A phenylalanine sits on one of the target's helices, with a leucine and a methionine close by and acidic side chains just along the helix. Around it lies the binding site on this RNase H type-1 domain-containing protein from lamiids.

Target sequence: MYVPQKAVKGQVLADFLADHPMSAEWELSNDLPDEDVLVIEITPPWKMYFDGTSHKEGAGAGVVFITSEGEVLPYSFTLTQNCSNNVAEYQALIFGLEMVVDVKQRHLKVYGDSQLVINQLLGLYEVKKPELLSYHNCAKRLMGWLGDVELEHLPRKDNKQADALAKLASTLSMTDKEAHIPI

Starting binder: SPAERARLLRLARRALRRLRRRTRRLAEEYARSPPGSSDGQRLEYILFFNQNRINAREAFIRALQ

That phenylalanine is the target's F95, and the 65-residue minibinder lays the second of its two helices across it. All structures and binding effects here are predictions from modelled interfaces, not measurements. Each design alters the parent, meaning the best binder so far, and substitutions always refer to the binder.

What is the net effect on binding when the parent takes L8E and F49M? A large predicted loss, with no reliable pose. In the parent, L8 on the first helix rests against the target's W46 and V103, while F49 on the second meets the target's L13, L17 and F95. Glutamate brings charge to a greasy patch and methionine gives up a broad ring, so either could be responsible.

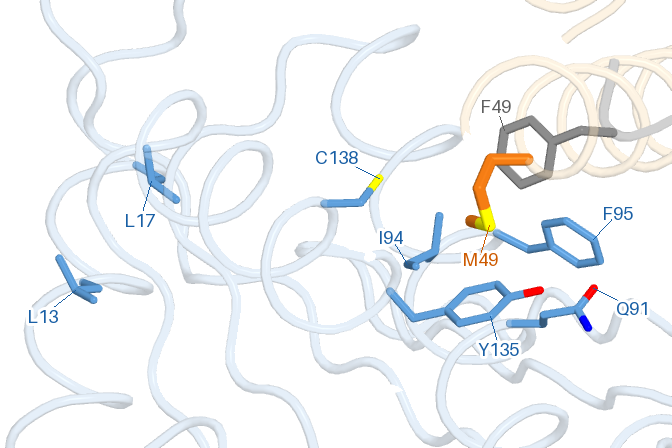
F49M among the target's L13, L17 and F95, with the old side chain gray, the new one orange and target residues blue. Throughout, dashed lines are the polar contacts of just the one model drawn; the text goes by what most predictions agree on, which may be fewer bonds.

If we swap in F48M and A63D, does the binder hold on any differently? Yes, it is predicted to lose much of its hold, and its placement becomes uncertain. On the second helix, F48 lies against the target's T80, and A63 grazes its L73, P74 and Y75. Aspartate may be unwelcome beside those largely nonpolar residues, though losing the ring could also matter.

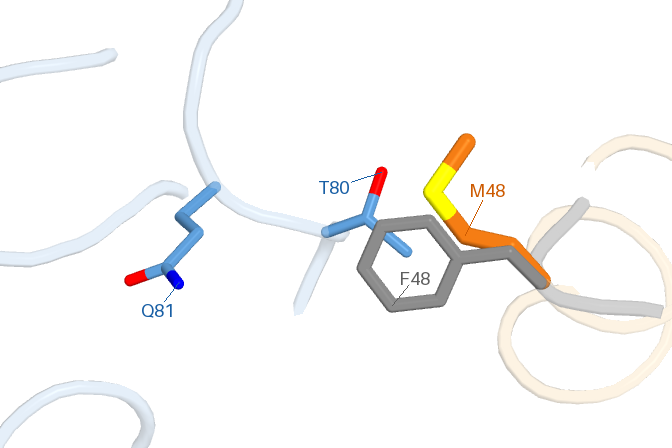
F48M near the target's T80 and Q81, with the variant overlaid on the parent's pose.

Would L11R with R57M hurt how this binder sticks? Yes, badly, according to the prediction. R11 keeps leucine's contacts with the target's V103 and K104 and adds a salt bridge to its D34. On the second helix, however, M57 cannot replace arginine's salt bridges to the target's E98 and D102, and it settles against M99, D102 and V103. The binder shifts, and its R7 loses a hydrogen bond to the target's V103 backbone.

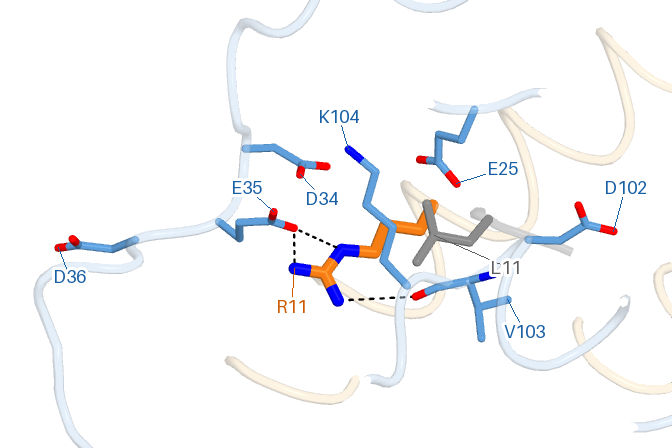
L11R beside the target's D34, V103 and K104.

Which word fits binding with R22F and F60Y, stronger or weaker? Much weaker, in the model, which finds no convincing arrangement. The parent's R22, on the first helix, touches the target's H20. Its F60, on the second, nestles among the target's F65, Y75, M99 and V103. Tyrosine's hydroxyl may fit that hydrophobic pocket poorly, but its effect cannot be separated from the lost arginine.

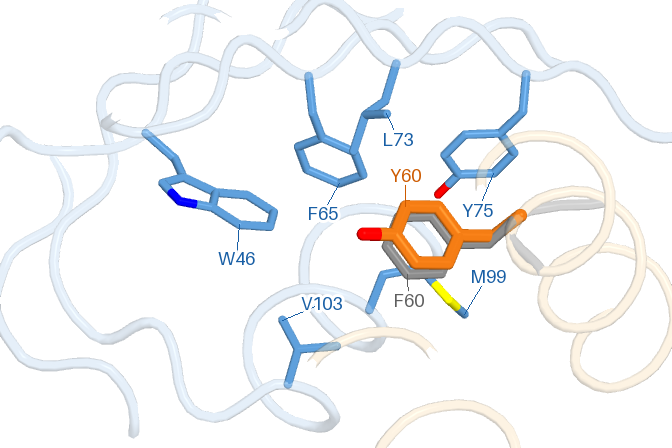
F60Y among the target's F65, Y75, M99 and V103, with the variant overlaid on the parent's pose.

What is the net effect of R22K and R57Q? A large computed loss in binding. The binder adopts a different pose, with K22 against the target's D102 instead of H20. Q57 leaves the target's E98 and D102 to touch Y75 and hydrogen-bond to the P74 backbone. A neutral glutamine plausibly cannot anchor the helix at the acidic pair.

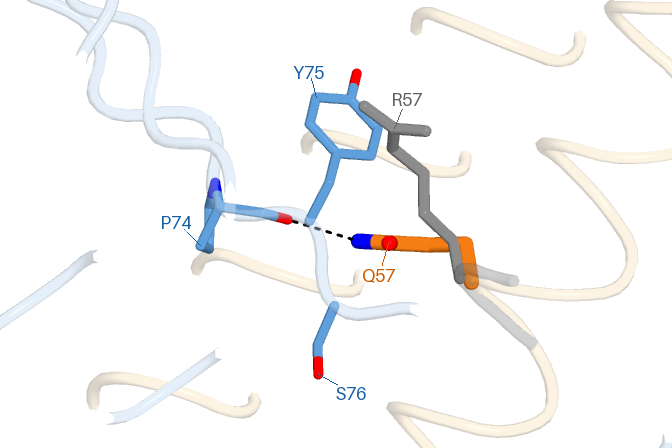
R57Q near the target's P74, Y75 and S76, with the old binder overlaid on the new pose.

Does swapping in R10A and R57M change the binder's hold? Yes, the modelled hold is far poorer. Position 10, on the first helix, has no lasting target contact as either residue. M57 touches the target's D102 and V103 without the salt bridges, and the pose shifts, separating the binder's N52 from the target's F95. Suspicion falls on the missing charge at 57, although R57M never appears alone.

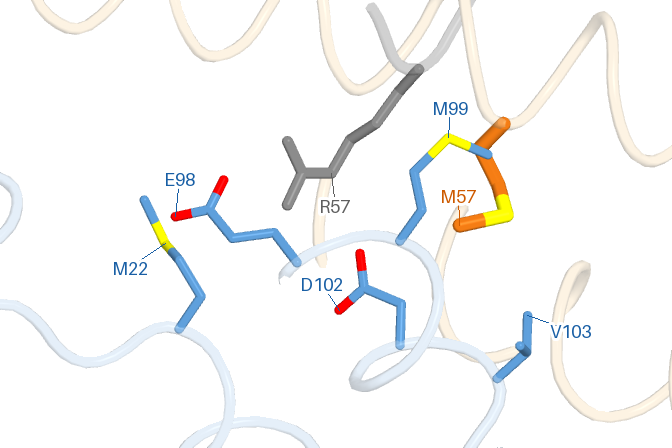
R57M beside the target's E98, M99, D102 and V103.

Would R57K with F60M hurt binding? No, it is predicted to help. Lysine preserves the salt bridges to the target's E98 and D102 and the contact with M99. M60 stays against the target's F65, Y75 and M99 but lets go of V103. Elsewhere, the binder's R18 gains contact with the target's P21 and its R53 with F16, while some other contacts fade. Flexible methionine may help the helix settle, but the credit belongs to both substitutions together. This design becomes the parent.

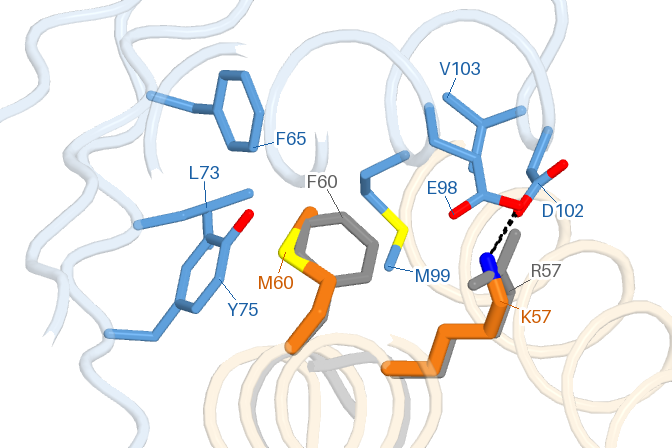
F60M and R57K amid the target's F65, Y75, E98, M99 and D102.

Is binding stronger or weaker with A15H and S38T? Far weaker, the prediction says, with no dependable pose. A15 on the first helix sits against the target's D102, while S38 on the second only brushes its M1 and V3. Histidine may be too bulky for alanine's space, and branched threonine tends to suit helices poorly.

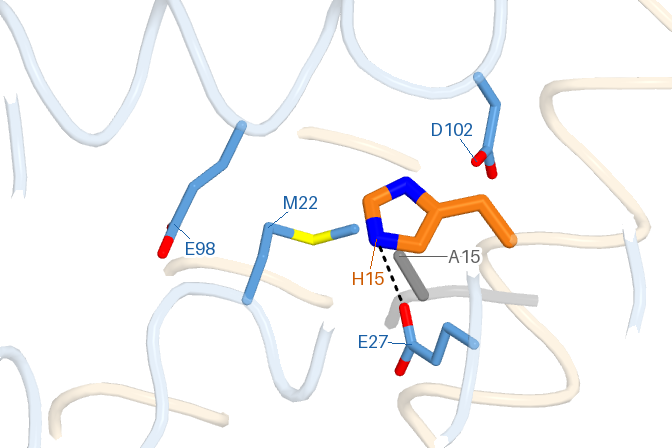
A15H near the target's E98 and D102.

What do A59S and L64K do to binding overall? They bring a large predicted loss. Near the end of the second helix, S59 keeps little of alanine's contact with the target's Y75. K64 trades leucine's contact with the target's L73 for a salt bridge to E71, which the binder's R5 loses as the pose shifts. Nonpolar side chains seem better suited to this strand surface.

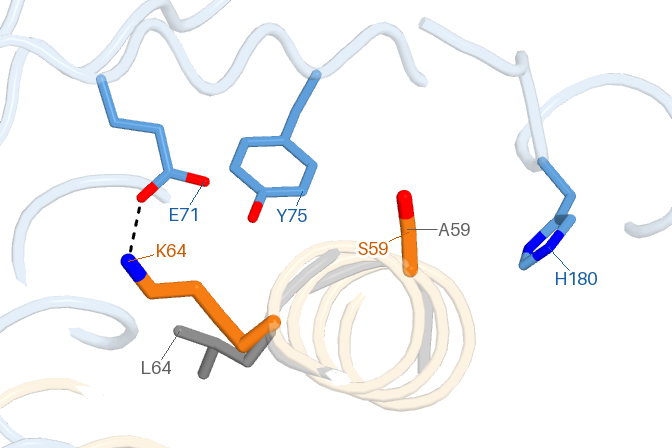
A59S and L64K near the target's E71 and Y75, with the old binder overlaid on the new pose.

With E4I and A63R swapped in, does the binder hold differently? Yes, its computed grip is much looser. I4, early in the first helix, keeps only a trace of glutamate's contact with the target's E69. R63 presses against the target's L73, P74 and Y75, which alanine just grazes. The binder shifts and gains some contacts, but its S1 and R22 lose bonds to the target's E69 and D19. The larger residue may be nudging it out of place.

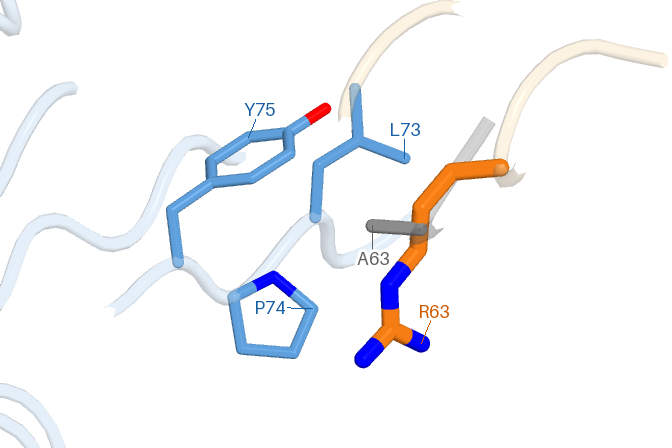
A63R against the target's L73, P74 and Y75.

Would R18K with E44D hurt the binder's grip? Yes, the predicted damage is large, leaving no trustworthy pose. R18 on the first helix leans on the target's P21, whereas E44 on the second has no regular partner. Both substitutions preserve charge, and the contacts offer little explanation, though aspartate is generally a poorer helix former than glutamate.

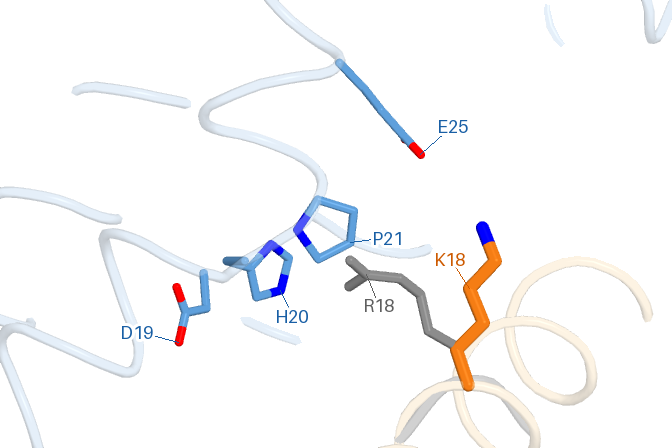
R18K near the target's D19, H20 and P21, with the variant overlaid on the parent's pose.

Stronger or weaker: which describes binding with S1G and E44R? Stronger, as modelled. At the binder's tip, G1 keeps a backbone hydrogen bond to the target's E69 but gives up serine's side-chain bond. R44, like glutamate, has no persistent target contact. The binder's E4 and the backbone of its F48 gain hydrogen bonds to the target's T67 and T80, respectively, although E4 also nears the like-charged E71. Any benefit appears indirect and cannot be assigned to either substitution. This design is now the parent.

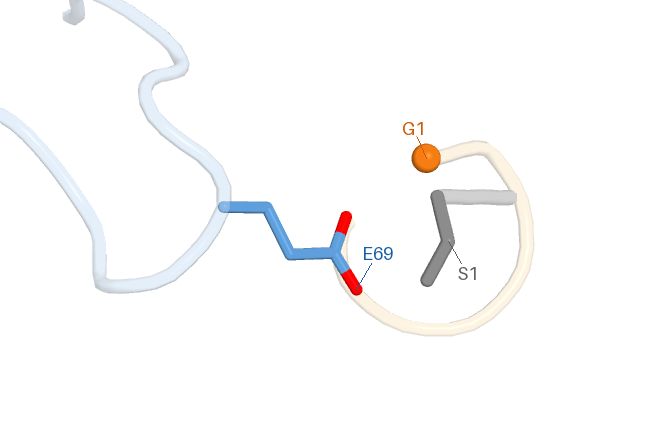
S1G next to the target's E69.

What is the net effect of R42E and F49W? Essentially none is predicted, so the parent stays. On the second helix, E42 replaces a salt bridge to the target's D15 with a like-charge encounter. W49 retains phenylalanine's contacts with the target's V12, L13, F16 and F95 and also reaches Q91, I94 and Y135. Better filling of the pocket may offset the repulsion, or both effects may be small.

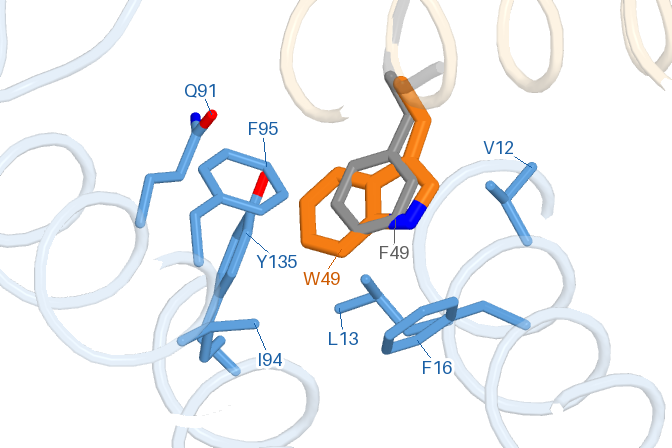
F49W among the target's V12, L13, F16, I94, F95 and Y135.

If R7A and I46K go in, does the hold change? Yes, it falls sharply in the prediction, and no pose is convincing. Alanine cannot make the hydrogen bond from R7, on the first helix, to the target's V103 backbone. On the second helix, lysine puts a charge where I46 meets the target's nonpolar V12. Either could unsettle the interface.

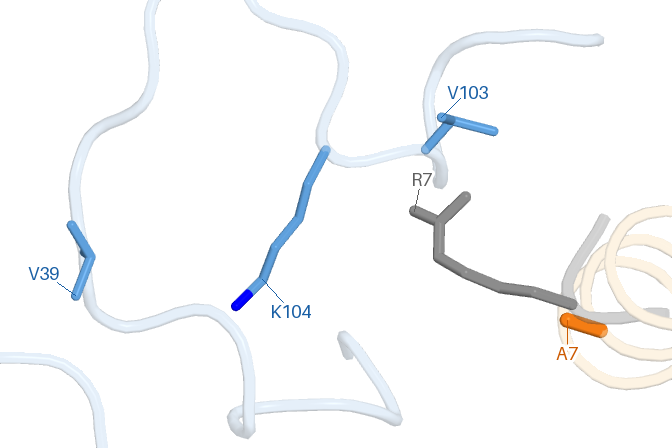
R7A near the target's V103 and K104.

Would L11A with K57T hurt binding? Yes, the model predicts a severe loss and cannot place the binder with confidence. Alanine shortens the side chain that covers the target's V103. Threonine is short and neutral where lysine reaches the target's E98, D102 and M99. This fits a need for positive charge at 57, although L11A may share the blame.

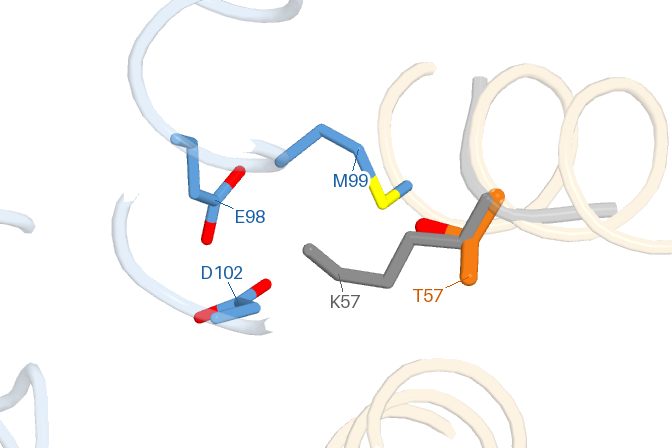
K57T near the target's E98, M99 and D102, with the variant overlaid on the parent's pose.

The best design overall carries S1G, E44R, R57K and F60M. Its modelled interface is confident, and its predicted binding is far better than the starting binder's.

Final binder: GPAERARLLRLARRALRRLRRRTRRLAEEYARSPPGSSDGQRLRYILFFNQNRINAKEAMIRALQ

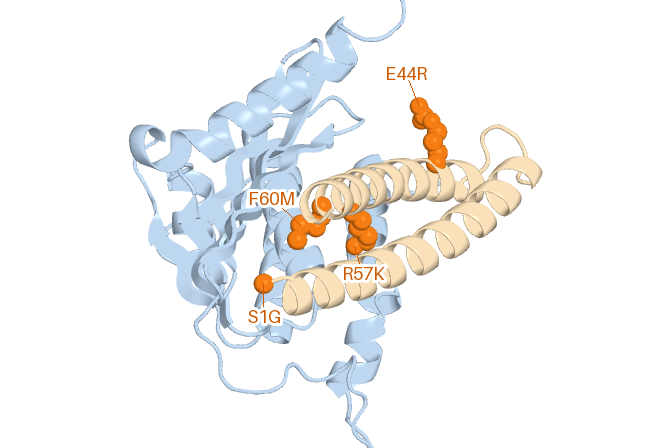
The final complex, with the target pale blue, the binder pale orange and side chains that differ from the start as orange spheres.

What does this target want? Substitutions come in pairs, so these preferences are inferred. The predictions most consistently favor a long, positive side chain at binder position 57, facing the target's E98 and D102. They also favor an aromatic at 49 beside the target's F95, and methionine or phenylalanine at 60 against its F65, Y75 and M99. The binder's nonpolar L8, L11, I46 and L64 cover neighboring hydrophobic surface, with small alanines at 15, 59 and 63.

Untested but present from start to finish, the binder's N52 and N55 hydrogen-bond to the target's T80, Q91 and T78, while its R5 and R53 pair with the target's E71 and E98. The predictions argue against neutralizing position 57, putting charge on the hydrophobic patches or crowding the alanine positions, and a new salt bridge is no guarantee of improvement when the binder shifts.